Scientist: The target is a bacterial H(+)-transporting two-sector ATPase, or one domain of it: MKLSEEDKLVVARARKIQRFLSQPFFVAEVFTGSPGKYVSLKDTIRGFKGIMEGEYDHLPEQAFYMVGSIEEAVEKAKKTLTP

The starting antibody Fv is: VH: QVQLQQSDAELVKPGASVKISCKASGYNFMIYQMHWVKQKPEQGLEWIGYIMPSTGSTKYNEKFKGKATLTADKSSSTAYMQLNSLTSEDSAVYFCKMSLRHYWGQGTTLTVSS VL: DIVMTQSQKFMSTSLGNRVSVTCKASQNIIIFVAWFQQKPGQSPKTLIYSASTRQSGVPDRFTGSGSGTDFTLTINNVQSEDLAEYFCQQDLTLPWTFGGGTKLEIK

The two are predicted to dock like this:
């Protein structure tokens, strides 16, 4: 059974939220070599609400990985989508 | 088939308020943002704001904060825009537009005349 | 706010010709431009979104191209019904912003 286009949209938002909330901590930088991110609760809630409300439906899922704020996701998308 | 049906043209006096409706059909009203756009011939197109019907959450262009109020009625699949304290500068055609799938309502002409 | 500029306000062409409408963004908007057509007295009709994706029901003679800051709507084999005003819009970030429009006239 194939998902409807509307179901695919809701699933896409859920995946972006999962990526956005799974940000590495500063401690993880020492372990992984990737820069850790300090993320305020305010920035996290704002980003979560924006994703749920469809404000970032146009961005690829990858843009939400390892970002501290939603604005960083938009900037990351510019690098990911640039041909 | 997606359709956005807007309410009829309005002629109102300065200082009054008006409420413009946009009835949606042919898609799930709850999961797409509904946007509102103002069009004047010499001033072009301006984005007013959006509402997400599922949450009732809104965002406004700073220029329209205090001027416009966006609401939605989930049971009737209808979005509303109220414009307050009307002046002649509010005379324009107003469109609703759904996000992502890029469908437009037919427009509602507002004329504010003394 | 991202400024969208359509440098040509008017363009004139003949039936069957190819015409290109241009739009420039004040900053990188990737591919997040939409093009819409508005005929006199009518609501806008979206032709292209995401720079090059045609809306359902739009003829193949309408194509979109570009990325970054420079975008083009191309109308091949211009038909009489293409007499309209054409607008670009960015939808990368809020507020949405629109080009000033390009009126296409057919000689």
């Amino acid at each position: 059974m194939k998902l409807s286009e509307e179901d695919k949209l809701v699933v896409a938002r859920a995946r972006k939220i999962q990526r956005f909330l799974s940000q590495p901590f500063f401690v993880a930088e020492v372990f992984t070599g990737s820069p850790g991110k300090y993320v305020s609760l305010k920035d996290t809630i704002r980003g979560f609400k924006g994703i749920m409300e469809g404000e970032y439906d146009h961005l690829p899922e990858q843009a939400f990985y390892m970002v501290g704020s939603i604005e960083e996701a938009v900037e990351k998308a510019k690098k990911t989508l640039t041909p | 088939q997606v359709q956005l049906q807007q309410s009829d043209a309005e002629l109102v006096k300065p200082g009054a308020s008006v409420k413009i409706s946009c009835k949606a059909s042919g898609y799930n009203f709850m999961i797409y943002q509904m946007h509102w756009v103002k069009q004047k011939p010499e001033q072009g197109l301006e984005w007013i704001g959006y509402i997400m019907p599922s949450t009732g959450s809104t965002k406004y262009n700073e220029k329209f904060k205090g001027k416009a109020t966006l609401t939605a009625d989930k049971s009737s699949s209808t979005a509303y825009m109220q414009l307050n304290s009307l002046t002649s500068e509010d005379s324009a055609v107003y469109f609703c537009k759904m996000s992502l799938r890029h469908y437009w309502g037919q427009g509602t002409t507002l004329t504010v005349s003394s | 706010d991202i400024v969208m500029t359509q440098s040509q306000k008017f363009m004139s062409t003949s039936l069957g010709n190819r015409v290109s409408v241009t739009c420039k963004a004040s900053q990188n908007i990737i591919i997040f431009v939409a093009w819409f057509q508005q005929k006199p007295g009518q609501s806008p009709k979206t032709l292209i979104y995401s720079a090059s994706t045609r809306q359902s029901g739009v003829p193949d003679r309408f194509t979109g191209s570009g990325s970054g800051t420079d975008f083009t709507l191309t109308i091949n084999n211009v038909q009489s019904e293409d007499l309209a005003e054409y607008f670009c819009q960015q939808d990368l970030t809020l507020p949405w912003t629109f080009g000033g429009g390009t009126k296409l006239e057919i000689k």

Colleague: All structures and effects here are predicted, with no binding measured.

Scientist: With sequential numbering, H: and L: for the antibody chains and no prefix for the target, the first trial pairs H:Y32E with H:T55E. H:Tyr32 rests against Leu9, and H:Thr55 hydrogen-bonds to Glu53. How does it compare with the starting template?

Colleague: It probably underperforms by a wide margin, and its placement is uncertain. Both replacements bring negative charge toward an acidic surface, so repulsion is plausible.

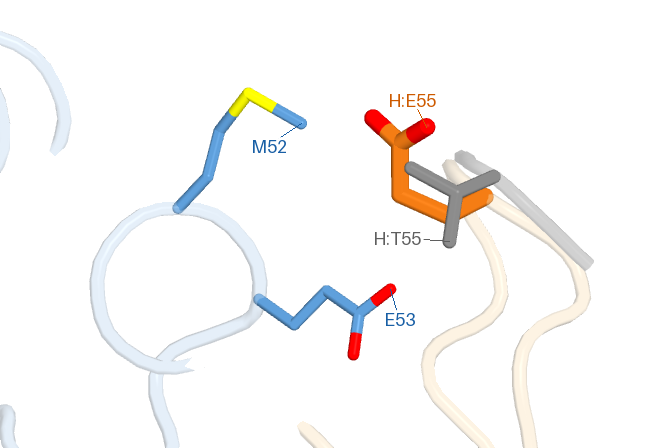
H:T55E near Met52 and Glu53, with the old side chain gray, the new one orange and target residues blue. These views use one predicted model apiece and draw its polar contacts as dashes; a bond that most other predictions lack is treated as absent in the text.

Scientist: H:Leu100 lies against Leu9 and Asp57, while L:Asn28 grazes Lys78 and Thr82. Do H:L100S and L:N28L improve recognition?

Colleague: No, predicted recognition worsens. No reliable arrangement emerges. Serine may be too short to reach its neighbors, or leucine may suit two polar partners poorly.

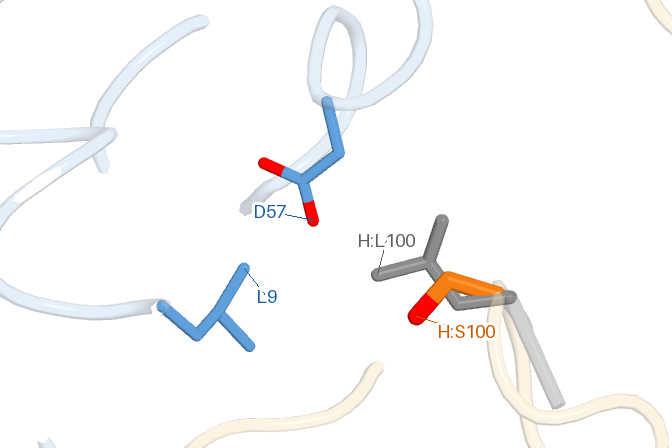
H:L100S with Leu9 and Asp57.

Scientist: Would H:M52W with L:I30L loosen the hold? H:Met52 touches Glu53, and L:Ile30 sits against Ala77, Lys78 and Leu81.

Colleague: Yes, the predicted hold loosens greatly. The new contacts are unresolved. Tryptophan could be too bulky, or leucine's different branching could spoil the fit against the helix.

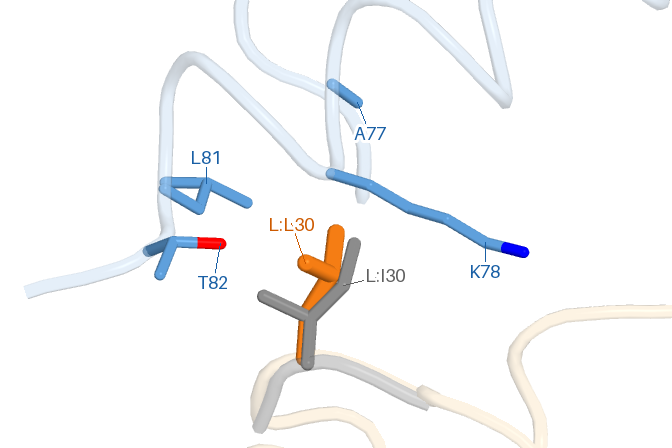
L:I30L overlaid on the earlier design's pose, with Ala77, Lys78, Leu81 and Thr82.

Scientist: How do H:N28W and H:T55Q fare? H:Asn28 touches Glu6 and forms a backbone hydrogen bond with it, and H:Thr55 bonds to Glu53.

Colleague: They probably underperform the template. The complex is poorly defined, but enlarging two small polar residues may crowd their glutamate partners.

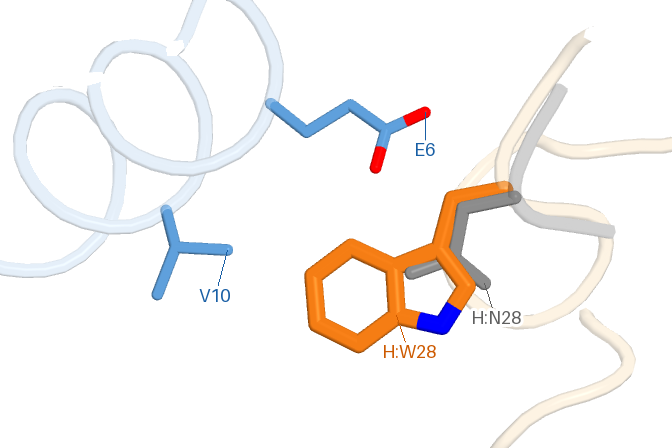
H:N28W superimposed on the earlier design's pose, with Glu6 and Val10.

Scientist: Do L:I30W and L:D91N improve recognition? L:Ile30 has its helix contacts, and L:Asp91 only brushes His58.

Colleague: No, recognition is predicted to decline, with no dependable pose. Both substitutes for L:Ile30 fare poorly, suggesting its shape matters, though neither comes alone.

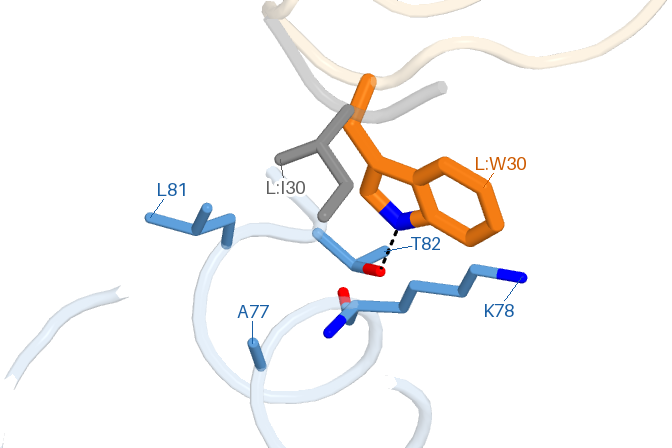
L:I30W with Ala77, Lys78, Leu81 and Thr82.

Scientist: H:Ile31 touches Glu6 and bonds through its backbone to Arg13, and H:Ser57 hydrogen-bonds to Glu53. Would H:I31L with H:S57R loosen the hold?

Colleague: Yes, it is expected to loosen. The geometry is uncertain. Arginine complements glutamate in charge but may be too long here, and leucine could also disturb the fit.

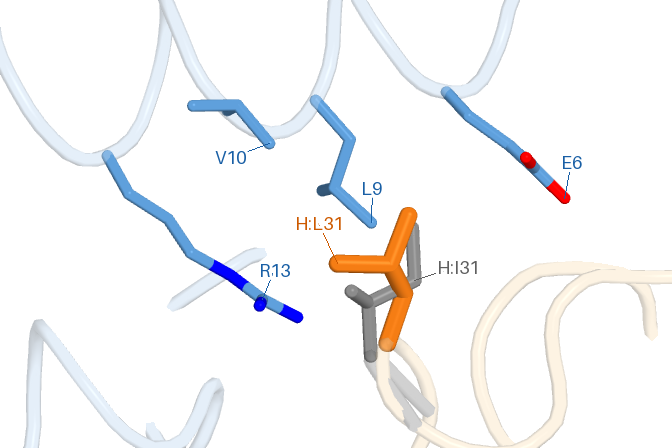
H:I31L with Glu6, Leu9, Val10 and Arg13.

Scientist: How do H:Y27R and L:N28E compare? H:Tyr27 skims Glu6, and L:Asn28 skims Lys78 and Thr82.

Colleague: They probably fall below the template. The charges look complementary, but no trustworthy pose emerges, and such faint original contacts don't explain the loss.

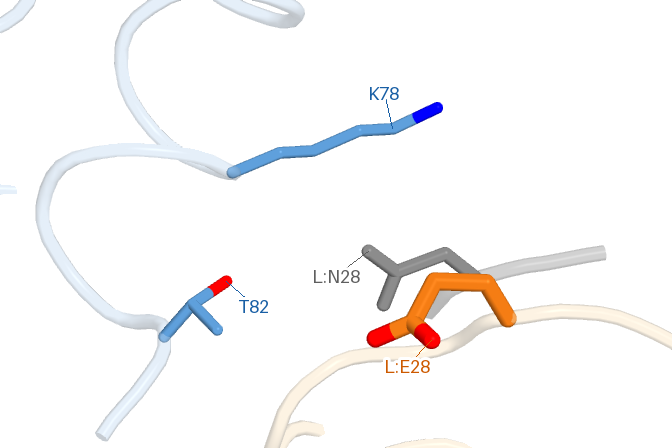
L:N28E with Lys78 and Thr82.

Scientist: Does H:S99R improve recognition? H:Ser99 has no consistent target contact.

Colleague: Yes, predicted recognition improves, making this the template. H:Arg99 hydrogen-bonds to the Glu55 backbone, apparently spanning a gap serine cannot. Elsewhere, L:Asn28 bonds to Thr82, L:Ile31 meets Pro83, and L:Phe32 trades Leu81 for Leu59.

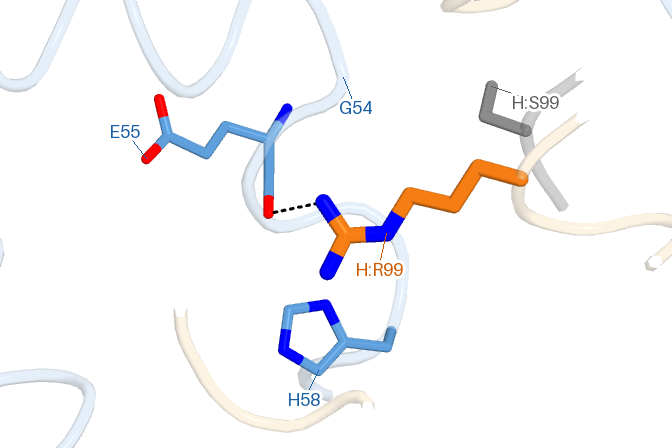
H:S99R with Gly54, Glu55 and His58.

Scientist: Would H:Q33H with H:S57Q loosen the hold? H:Gln33 bonds to the Glu53 backbone, and H:Ser57 to Lys49 and Glu53.

Colleague: Yes, sharply, in the prediction, and the binder has no settled position. A rigid ring or a longer amide may misalign the hydrogen bonds around Glu53.

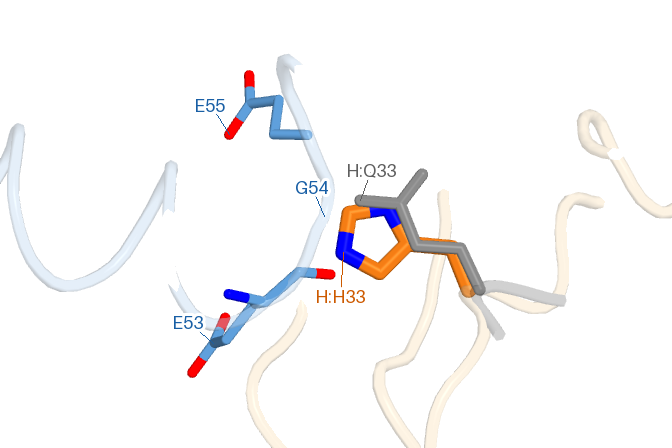
H:Q33H with Glu53, Gly54 and Glu55.

Scientist: And H:Q33N with L:F32Y? H:Gln33 has that backbone bond, and L:Phe32 lies against His58 and Leu59.

Colleague: This probably outperforms the template and replaces it. H:Asn33 keeps the bond, while L:Tyr32 keeps both contacts and adds a hydrogen bond to the His58 backbone. H:Tyr50 gains Glu53 as H:Thr55 releases it, and H:Arg99 settles against His58. The added hydroxyl or the shorter amide could be responsible.

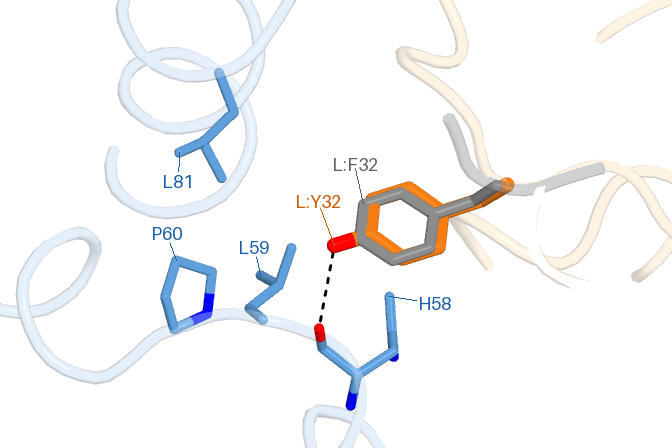
L:F32Y with His58, Leu59, Pro60 and Leu81.

Scientist: H:Arg99 now bonds to the Glu55 backbone and both touches and bonds to His58. Does H:R99Q improve recognition?

Colleague: No, predicted recognition is far worse. H:Gln99 bonds only to the Gly54 backbone, and H:Tyr50 loses its bond to Glu55. New contacts from H:Ser57 to Glu53 and L:Asp91 to His58 don't compensate. Arginine's reach and positive charge seem important beside this acidic loop.

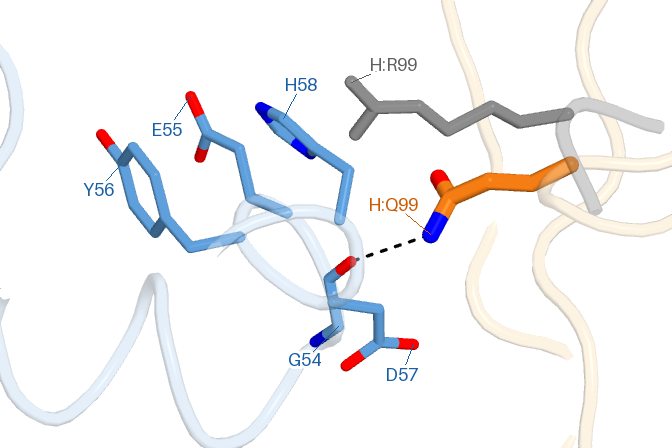
H:R99Q with Gly54, Glu55, Tyr56, Asp57 and His58.

Scientist: Would H:R99L with L:T93E loosen the hold? H:Arg99 engages Glu55 and His58, and L:Thr93 touches Val74.

Colleague: Yes, the modelled hold is much looser, with no clear pose. Leucine cannot supply arginine's hydrogen bonds, though placing glutamate beside a hydrophobic valine may also cost something.

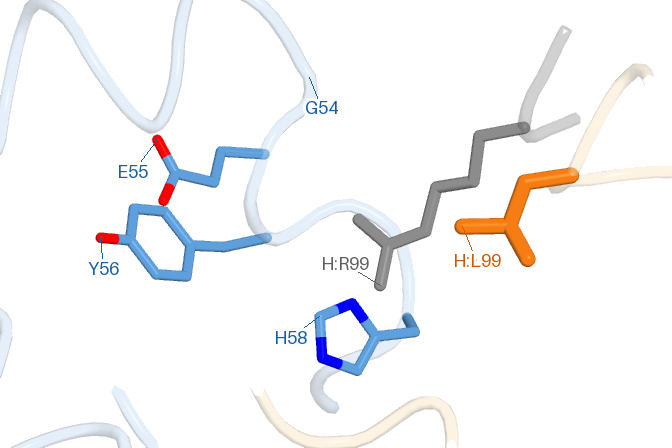
H:R99L with Gly54, Glu55, Tyr56 and His58.

Scientist: How do H:M52F and H:L100N compare? H:Met52 rests on Glu53, and H:Leu100 on Leu9.

Colleague: They probably outperform the template, and both carry forward. H:Phe52 still rests on Glu53, H:Asn100 hydrogen-bonds to Asp57, and H:Arg99 adds a bond to the Gly54 backbone. Phenylalanine may fit where tryptophan is too large, and asparagine may reach farther than serine, but their contributions can't be separated.

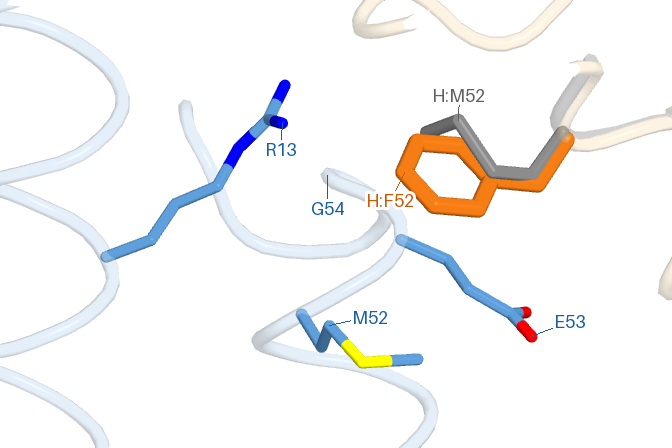
H:M52F with Arg13, Met52, Glu53 and Gly54.

Scientist: H:Tyr50 touches and hydrogen-bonds to both Glu53 and Glu55. Does H:Y50L improve recognition?

Colleague: No, predicted recognition worsens. H:Leu50 makes no lasting contact, H:Arg99 loses both bonds to the target backbone, and L:Asn28 stops packing against Lys78, although H:Thr55 regains Glu53. Tyrosine's ring and hydroxyl likely steady the acidic loop.

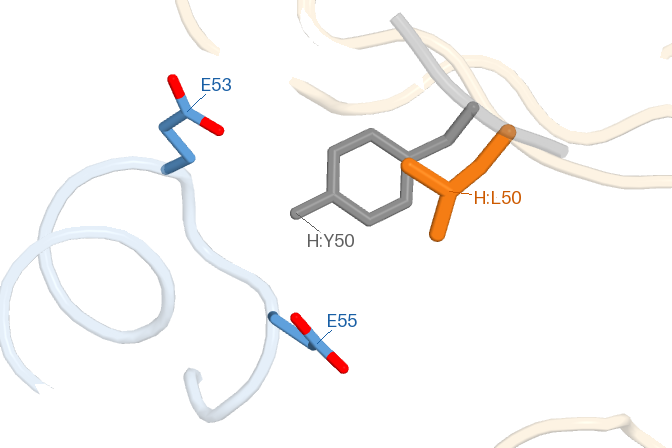
H:Y50L with Glu53 and Glu55.

Scientist: Would H:R101L loosen the hold? H:Arg101 forms a salt bridge with Glu5.

Colleague: No, the predicted hold is about the same, so the template stays. The bridge disappears, as does the bond from H:Arg99 to Glu55. Exposed salt bridges often add little because water competes for the charges, which may apply here.

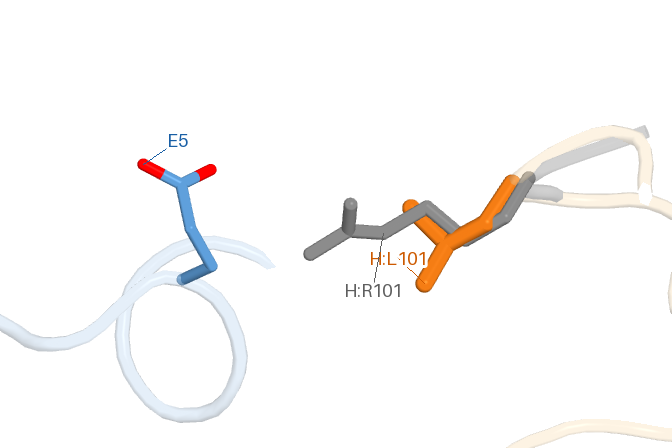
H:R101L with Glu5.

Scientist: Which design is best overall?

Colleague: The one carrying H:Q33N, H:M52F, H:S99R, H:L100N and L:F32Y, predicted to be far better than the start, with a confidently modelled interface: VH: QVQLQQSDAELVKPGASVKISCKASGYNFMIYNMHWVKQKPEQGLEWIGYIFPSTGSTKYNEKFKGKATLTADKSSSTAYMQLNSLTSEDSAVYFCKMRNRHYWGQGTTLTVSS VL: DIVMTQSQKFMSTSLGNRVSVTCKASQNIIIYVAWFQQKPGQSPKTLIYSASTRQSGVPDRFTGSGSGTDFTLTINNVQSEDLAEYFCQQDLTLPWTFGGGTKLEIK

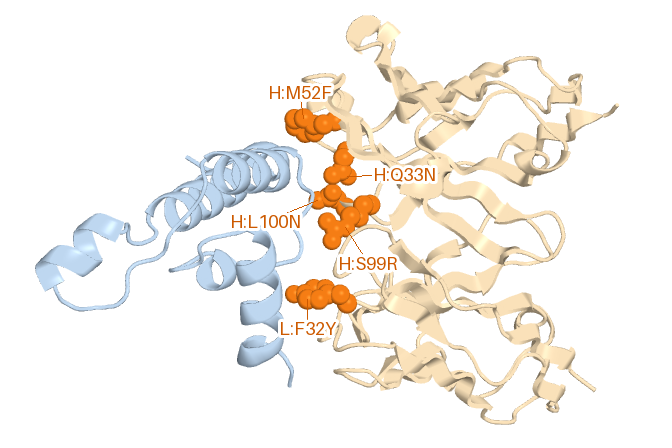
The final complex, with the target pale blue, the binder pale orange and side chains that differ from the start as orange spheres.

Scientist: What does this target want from a binder?

Colleague: The predictions favor hydrogen-bond donors along Glu53 through His58. Single replacements best support H:Arg99 reaching the loop backbone and H:Tyr50 spanning both glutamates. Paired replacements suggest compact polar residues at H:33, H:57 and H:100, phenylalanine at H:52 and tyrosine at L:32. H:Lys59 supplies a salt bridge to Glu55.

On either side, the best model keeps H:Asn28, H:Ile31 and H:Tyr32 against the first helix, and L:Ile30 against Ala77 through Thr82. The bridge to Glu5 looks dispensable. The predictions disfavor removing H:Arg99 or H:Tyr50 and, less certainly, adding acids near the glutamates, tryptophan at existing contacts, or longer side chains at H:55 and H:57.